The target is UPF0235 protein UV38_C0003G0035 from an unclassified Candidatus Dependentiae bacterium, or possibly one domain of it.

Target sequence: MASRNFMKITIKVIPRSGRQLFSLTKEGVLKCYLQSPPEGGRANKELIDQLSEALDIPRRAMCIVQGATSRTKVVEIEGLVSIDEVWERLGLGLQKTIV

The site centres on an exposed strand and nearby loops. The binder, a nanobody, meets it mainly through CDR3.

Starting binder, numbered sequentially along the chain: QVQLQESGGGLVQAGGSLRLSCATSTHISSKYAMAWFRQAPGKEREFVAVLFLDGGSTDYANSVKNRFTISRDNAKNTVYLQMNSLKPEDTAVYYCAAARKGLKPDSPYNYVNWGQGTQVTVSS

Co-folded model of the target and the binder:
């Protein structure tokens, strides 16, 4: 494997939503609202698609490494070095470390 | 960073009307939404209304629907909240805020730019 930086983020998935949205909880947990049902891996594929678009990172640079069958998932992202960069790309930069 | 300043609050009798203004220090990109929240003593900030700048669509909390209207004047960098048929339950500090589109609009934790607030008091 090539030497690369990886970081992990924890995301709570809300399937069967009317819209695709991100939201931050008071406790600082990132939620991702998806339209797909949870079955058949469709929500997992949609999550990676939505993260790819929102973060401007290729889908191949991301994978779900924990919680594939759980609403709480851990996604590993190649090429990011900090959670602050994730917040900034999502438009949450002013809330980075204090939330 | 864009600065937001609310004005237009005050004391009004139940059934009355007020218009709040939110002046922004500069033009805000269509990638953003502008929203109003309110906070009564001892409570968390509560979503009131949102205006999406990329098409002018709006949404409202159920408690204010059909009584409140969010709008904007692009020439003045100002967003408004017209509040009609006011009730004592509407008493709060009202805040305007901005967030990127693609974030859930009714959560205060998704808004990174806030005004200082303006007090609205509806007399019983």
């Amino acid at each position: 494997m090539a030497s690369r930086n990886f970081m992990k983020i924890t995301i709570k998935v809300i399937p069967r939503s009317g819209r695709q949205l991100f939201s931050l909880t008071k406790e600082g947990v990132l939620k991702c609202y998806l339209q797909s049902p949870p079955e058949g891996g469709r929500a997992n594929k949609e999550l990676i698609d939505q993260l790819s678009e929102a973060l401007d990172i290729p889908r191949r640079a991301m994978c779900i490494v924990q919680g594939a069958t759980s609403r709480t998932k851990v996604v590993e992202i190649e090429g990011l070095v900090s959670i602050d960069e994730v917040w900034e790309r999502l438009g949450l930069g002013l809330q980075k470390t204090i939330v | 960073q864009v600065q937001l300043q609310e004005s237009g609050g005050g004391l009004v009798q139940a059934g009355g009307s007020l218009r709040l203004s939110c002046a922004t220090s500069t033009h805000i990109s269509s990638k953003y939404a502008m929203a109003w929240f309110r906070q009564a003593p001892g409570k968390e900030r509560e979503f009131v209304a949102v205006l999406f700048l990329d098409g002018g669509s709006t949404d409202y909390a159920n408690s204010v629907k059909n009584r409140f209207t969010i709008s904007r004047d692009n020439a003045k960098n100002t967003v408004y909240l017209q509040m009609n048929s006011l009730k004592p339950e509407d008493t709060a500090v009202y805040y305007c805020a901005a967030a990127r589109k693609g974030l859930k609009p009714d959560s205060p934790y998704n808004y990174v730019n806030w005004g200082q607030g303006t007090q609205v008091t509806v007399s019983s």

Every structure and binding effect here is a model's prediction, with no assay behind it. Each mutant is made from, and compared with, the incumbent: the best binder so far, initially the starting design.

Problem: The binder's Lys104, in CDR3, touches target Leu21, Ser23 and Tyr33 and forms a backbone hydrogen bond with Phe22. Explain whether Lys104Leu gains or loses predicted affinity.

Solution: It loses much of its predicted affinity, and the model cannot place it reliably. In this setting, lysine's reach or charge may supply something leucine lacks.

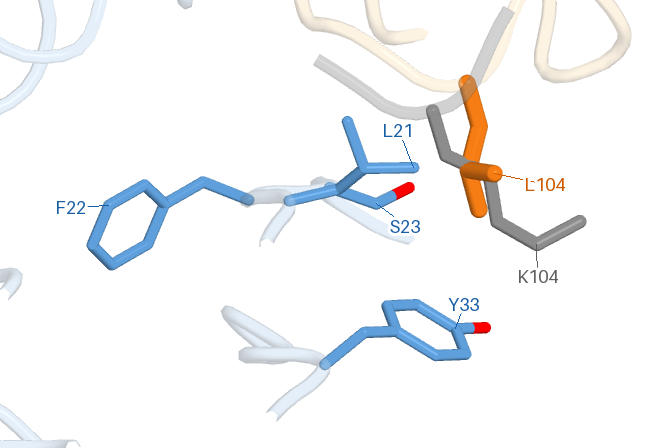
Lys104Leu near target Leu21, Phe22, Ser23 and Tyr33, with the old side chain gray, the new one orange and target residues blue. Each close-up shows one of several predicted models, with close polar atoms joined by dashes; the description keeps to bonds found in a majority of the models.

Problem: Asn110, in CDR3, rests against target Ser23 and hydrogen-bonds to it and to the Leu24 backbone. Is predicted binding lost with Asn110Lys?

Solution: Yes, predicted binding declines sharply, with no dependable pose. Asparagine's short amide both donates and accepts hydrogen bonds, which a long, charged lysine probably cannot imitate here.

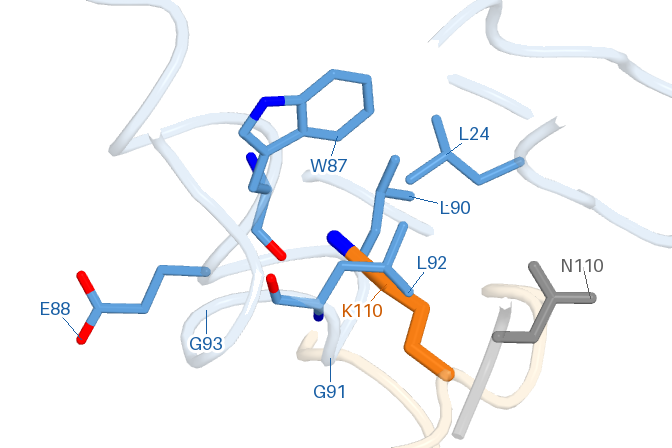
Asn110Lys, overlaid on the incumbent's pose, near target Leu24, Leu90 and Leu92.

Problem: Lys31, in CDR1, has no steady target contact, while Lys104 and Asn110 grip the strand. Should a mutant with Lys31Ser, Lys104Ser and Asn110Tyr bind worse than the incumbent?

Solution: Yes, it is predicted to bind far worse, and its placement is uncertain. Serine shortens one contacting side chain and tyrosine enlarges another, but their effects cannot be separated.

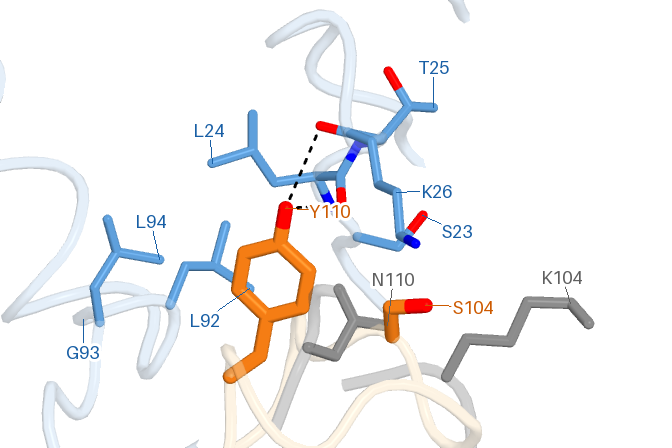
Asn110Tyr and Lys104Ser near target Ser23, Leu24 and Leu92.

Problem: In CDR3, Gly102 and Lys104 hydrogen-bond backbone to backbone with target Phe22, and Leu103 lies against Phe22 and Leu92. Would Gly102Ile, Leu103Trp and Lys104Met likely compromise the hold?

Solution: Yes, the modelled hold weakens greatly, and no convincing complex emerges. A branched isoleucine beside a bulky tryptophan may distort the backbone pairing, though no mutation is isolated.

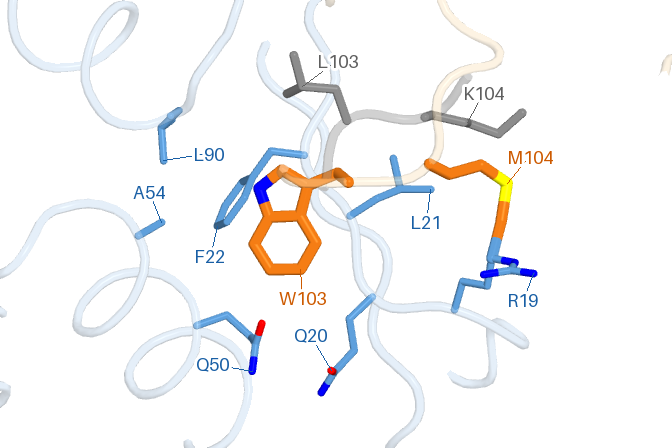
Leu103Trp and Lys104Met near target Leu21, Phe22 and Ala54.

Problem: Arg100, in CDR3, touches target Gly91, Leu103 meets Phe22 and Leu92, and Lys31 has no lasting partner. Explain whether Lys31Arg, Arg100Lys and Leu103Val together gain or lose predicted affinity.

Solution: They lose predicted affinity heavily, leaving the pose unresolved. Valine may be too short for the hydrophobic patch that leucine covers, but the other mutations could contribute.

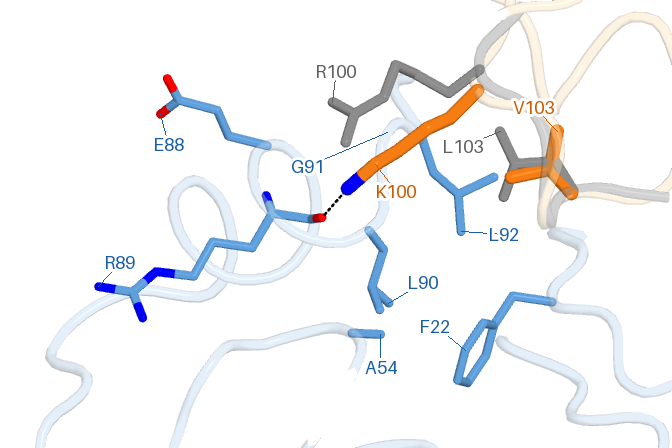
Leu103Val and Arg100Lys near target Phe22, Gly91 and Leu92.

Problem: Tyr109, in CDR3, lies against target Thr25 and Lys26, Arg100 against Gly91, and Leu103 against Phe22 and Leu92. Is predicted binding lost with Arg100Phe, Leu103Asn and Tyr109Gln?

Solution: Yes, predicted binding falls steeply, without a trustworthy pose. Polar amides replace both a hydrophobic side chain and an aromatic ring, plausibly weakening the packing, though blame cannot be assigned.

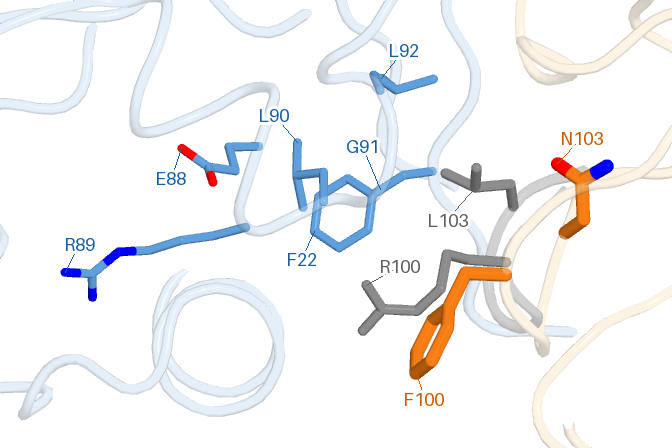
Arg100Phe and Leu103Asn, overlaid on the incumbent's pose, near target Phe22, Gly91 and Leu92.

Problem: Val112, in CDR3, touches target Leu92 and Gln95, while Lys104 and Asn110 flank Ser23 on the target strand. In deciding what to keep, should we expect Lys104Ser, Asn110Ser and Val112Thr to bind worse?

Solution: Yes, we should expect far worse binding, and the model settles on no clear arrangement. The serines may fall short of their partners, while threonine brings a hydroxyl to a hydrophobic contact.

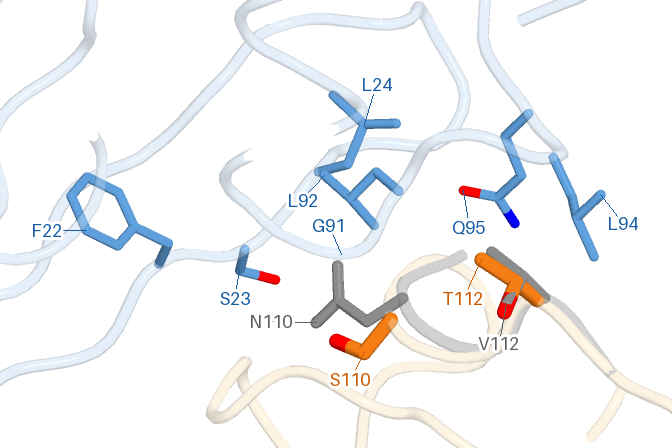
Val112Thr and Asn110Ser, overlaid on the incumbent's pose, near target Ser23, Leu92 and Gln95.

Problem: Arg100 rests on Gly91 in a target loop. Would Arg100Lys alone likely compromise the hold?

Solution: Unlikely; the predicted hold stays about the same, and the incumbent remains. Lys100 also touches Gly91, so either long, positive side chain apparently serves. This points to Lys31Arg, Leu103Val or the combination as the cause of that earlier triple mutant's decline.

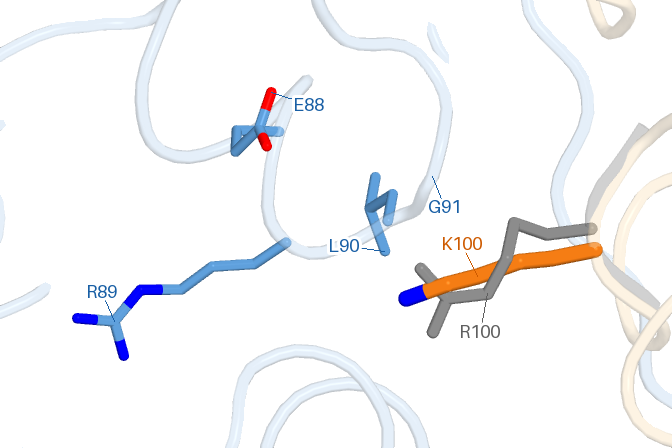
Arg100Lys near target Arg89, Leu90 and Gly91.

Problem: Ser107, in CDR3, only grazes target Ser23 and Leu24, whereas Lys104 and Asn110 hydrogen-bond to that strand. Explain whether Lys104Pro, Ser107Gly and Asn110Leu gain or lose predicted affinity.

Solution: They lose predicted affinity plainly, and the docking is doubtful. Proline has no backbone amide hydrogen and leucine no polar tip, so hydrogen bonding to the strand may suffer.

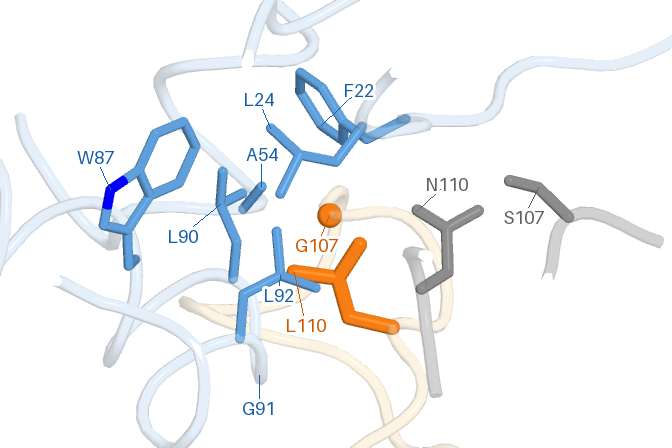
Asn110Leu and Ser107Gly, overlaid on the incumbent's pose, near target Phe22, Leu24 and Leu92.

Problem: Lys104 lies across target Leu21, Ser23 and Tyr33. Is predicted binding lost with Lys104Tyr?

Solution: Yes, predicted binding drops greatly, with no credible pose. Although the target offers an aromatic neighbour, a rigid ring may fit this surface less well than a flexible chain.

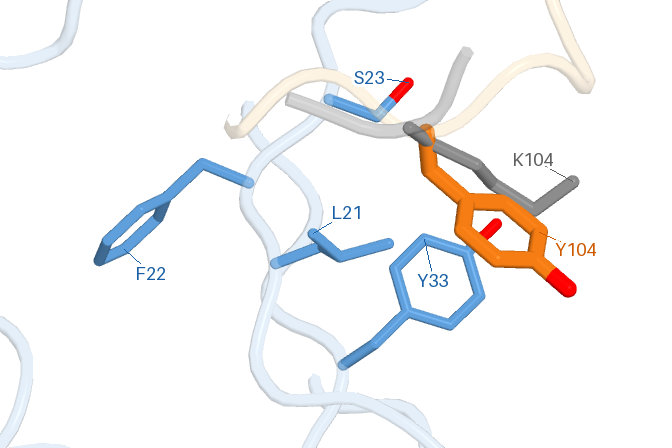
Lys104Tyr near target Leu21, Phe22, Ser23 and Tyr33.

Problem: Asn110 hydrogen-bonds to target Ser23 and the Leu24 backbone. Should the Asn110Trp mutant bind worse than the incumbent?

Solution: Yes, far worse by prediction, and its position is unsettled. The large indole probably cannot fit the space or reproduce the amide's bonds.

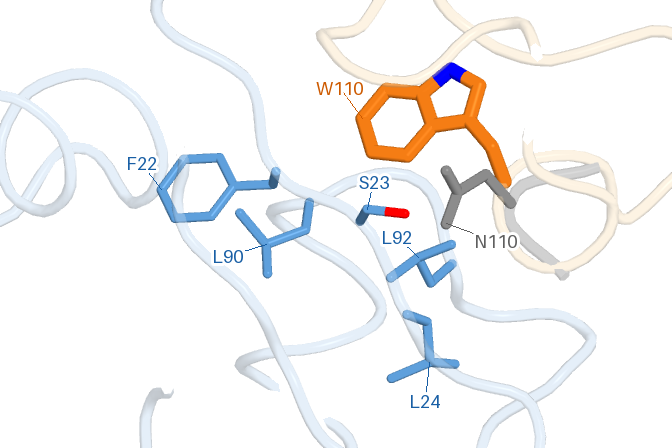
Asn110Trp, overlaid on the incumbent's pose, near target Ser23, Leu24 and Leu92.

Problem: Tyr109 covers target Thr25 and Lys26, where the strand turns into a loop. Would Tyr109His likely compromise the hold?

Solution: Yes, the computed hold is much weaker, and no firm pose appears. Histidine's smaller, more polar ring may be a poorer platform for the target's lysine.

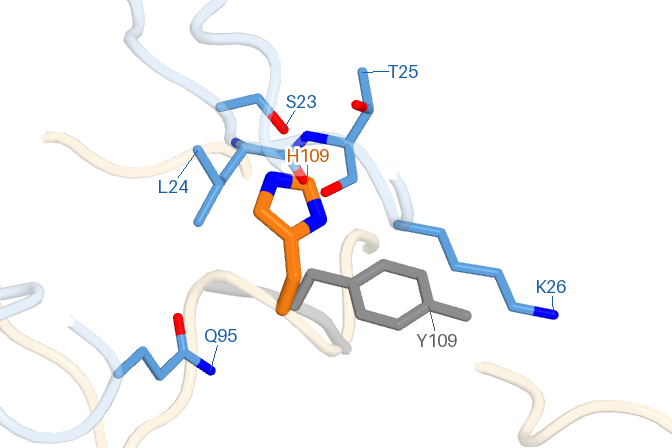
Tyr109His, overlaid on the incumbent's pose, near target Thr25 and Lys26.

Problem: Tyr109 presses on target Thr25 and Lys26. Explain whether Tyr109Phe, which removes only the hydroxyl, gains or loses predicted affinity.

Solution: It loses a great deal of predicted affinity and cannot be docked with confidence. The hydroxyl seems to matter, but it makes no modelled hydrogen bond to the target, so the contacts do not explain this.

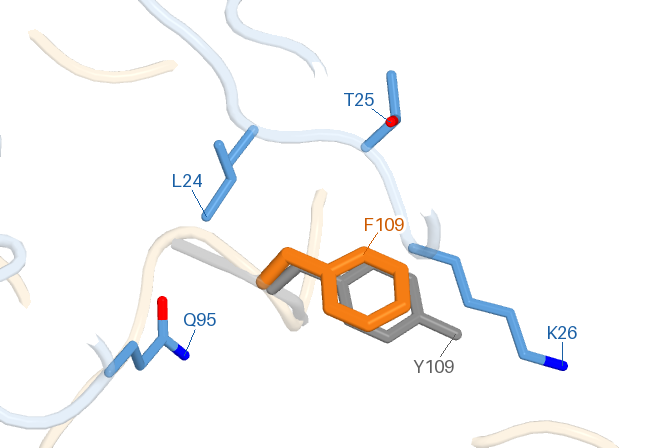
Tyr109Phe, overlaid on the incumbent's pose, near target Leu24, Thr25 and Lys26.

Problem: Phe52, in CDR2, has no steady contact with the target. Is predicted binding lost with Phe52Tyr?

Solution: No, predicted binding is gained, and this mutant becomes the incumbent. Tyr52 hydrogen-bonds to target Arg19. The added hydroxyl likely supplies a polar attachment outside CDR3 while preserving the ring.

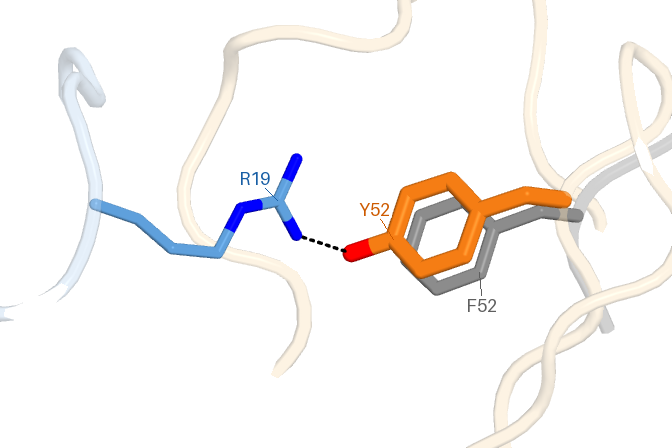
Phe52Tyr near target Arg19.

Problem: Ile28 in CDR1 and Pro108 in CDR3 have no steady target partners, while Lys104 meets Leu21, Ser23 and Tyr33. Should adding Ile28Leu, Lys104Leu and Pro108Glu make the Tyr52 incumbent bind worse?

Solution: Yes, it is expected to bind far worse, with an unreliable pose. Losing proline may loosen CDR3, though Lys104Leu could suffice, judging by its earlier result.

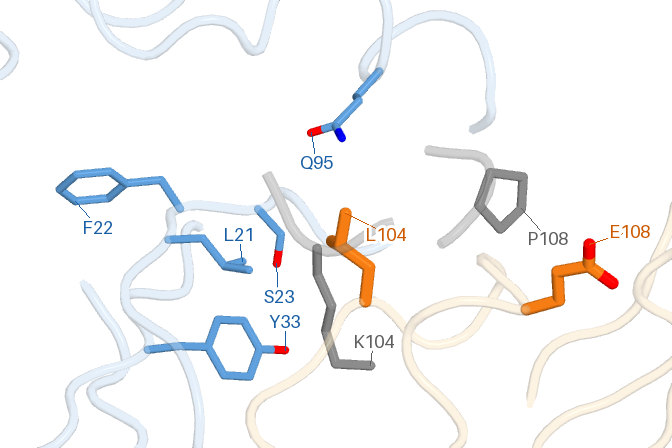
Lys104Leu and Pro108Glu near target Leu21, Ser23, Tyr33 and Gln95.

Problem: With Tyr52 present, Lys104 retains its contacts with target Leu21, Phe22, Ser23 and Tyr33. Would Lys104Leu alone likely compromise this incumbent's hold?

Solution: Yes, the predicted hold is again far weaker, and the pose indefinite. Tyr52 apparently cannot make up for what lysine provides in this version of CDR3.

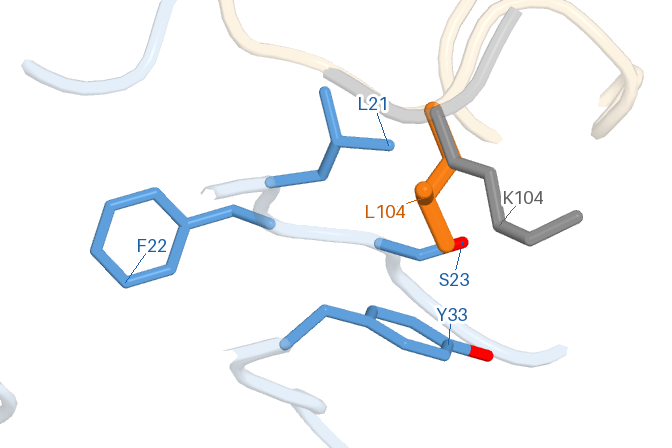
Lys104Leu, overlaid on the incumbent's pose, near target Leu21, Ser23 and Tyr33.

Problem: Ala33, in CDR1, makes no steady target contact, Gly102 bonds to target Phe22 through its backbone, and Lys104 lies across Leu21, Ser23 and Tyr33. Explain whether Ala33Met, Gly102Leu and Lys104Leu gain or lose predicted affinity.

Solution: They gain greatly in predicted affinity, and all three join Tyr52 in the new incumbent. Leu102 keeps the backbone bond and adds packing against target Phe22 and the helix residue Ala54. Leu104 keeps its backbone bond and touches Leu21 and Ser23, but not Tyr33. Arg100 gains a hydrogen bond to the target's Arg89 backbone, while Tyr109 leaves Thr25.

Leu102 plausibly fills hydrophobic space that glycine leaves empty, and Met33, still without a steady target contact, might support the loop. Neither is tested alone, so the credit goes to the set. Evidently the effect of Lys104Leu depends on its company.

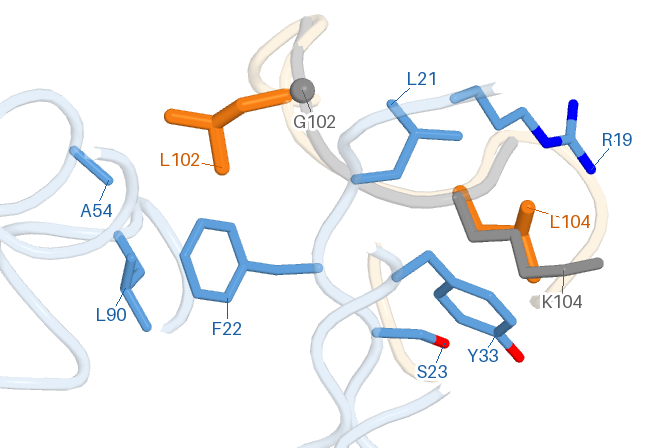
Lys104Leu and Gly102Leu near target Leu21, Phe22, Ser23 and Ala54.

Problem: Leu102 meets target Phe22 and Ala54, Leu103 meets Phe22 and Leu92, and Leu104 meets Leu21 and Ser23. Is predicted binding lost with Leu102Phe, Leu103Met and Leu104Phe?

Solution: Yes, predicted binding declines sharply, although both backbone bonds survive. Phe102 additionally reaches target Leu90, Met103 adds Ser23, and Phe104 trades Ser23 for Tyr33. Asn110 loses its packing against Ser23. The larger residues may strain the fit, but the contacts alone do not account for so large a loss.

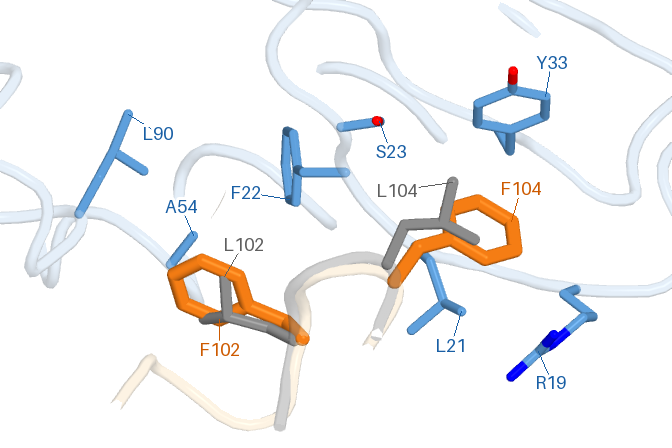
Leu104Phe and Leu102Phe near target Leu21, Phe22, Tyr33, Ala54 and Leu90.

Problem: Leu104 touches target Leu21 and Ser23, Tyr109 touches Lys26, and Ile28 has no steady partner. Should a mutant with Ile28Trp, Leu104Trp and Tyr109Ile bind worse than the incumbent?

Solution: Yes, it is predicted to bind far worse, and no secure pose is found. Tryptophan may crowd the strand, and isoleucine removes the ring beside the target's Lys26; their shares are unknown.

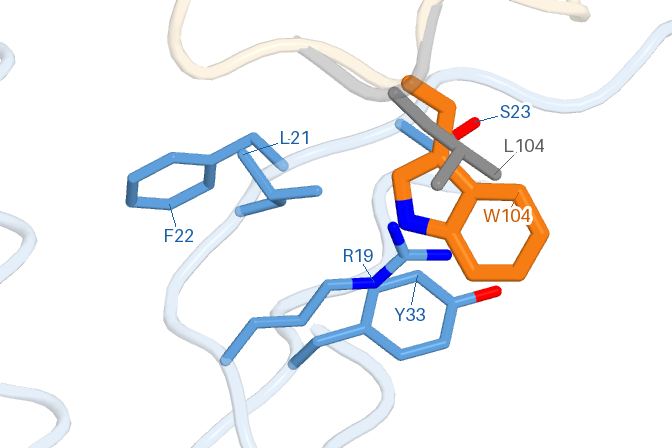
Leu104Trp, overlaid on the incumbent's pose, near target Leu21, Ser23 and Tyr33.

The best design carries Ala33Met, Phe52Tyr, Gly102Leu and Lys104Leu. It is predicted to bind far better than the starting binder, with a confidently modelled interface.

Final binder: QVQLQESGGGLVQAGGSLRLSCATSTHISSKYMMAWFRQAPGKEREFVAVLYLDGGSTDYANSVKNRFTISRDNAKNTVYLQMNSLKPEDTAVYYCAAARKLLLPDSPYNYVNWGQGTQVTVSS

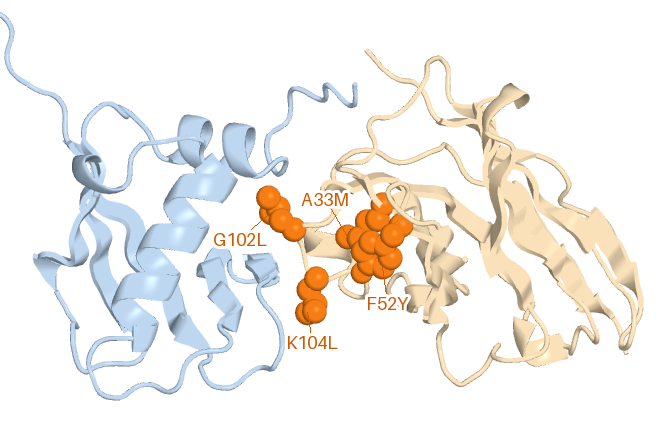
The whole final complex, with the target pale blue, the binder pale orange and side chains that differ from the start as orange spheres.

For this target, the predictions favor a CDR3 whose backbone at positions 102 and 104 pairs with target Phe22. Leucines at 102, 103 and 104 cover the target's Leu21, Phe22, Ser23, Ala54 and Leu92, and Val112 adds packing on Leu92. Leucine at 104 is favored only alongside Leu102 and Met33; otherwise lysine does better.

Around this core, the predictions favor Asn110 for its hydrogen bonds to target Ser23 and Leu24, and Tyr109 against Lys26, which also forms a salt bridge with the binder's framework Glu44. Position 100 takes arginine or lysine in the starting design, though only arginine is modelled bonding to the target's Arg89 backbone. Tyrosine is preferred at 52, although its bond to target Arg19 is not among the final model's steady contacts.

The predictions discourage replacing Asn110, even conservative changes to Tyr109, and aromatic bulk across positions 102 to 104, where touching more of the target does not guarantee a better fit.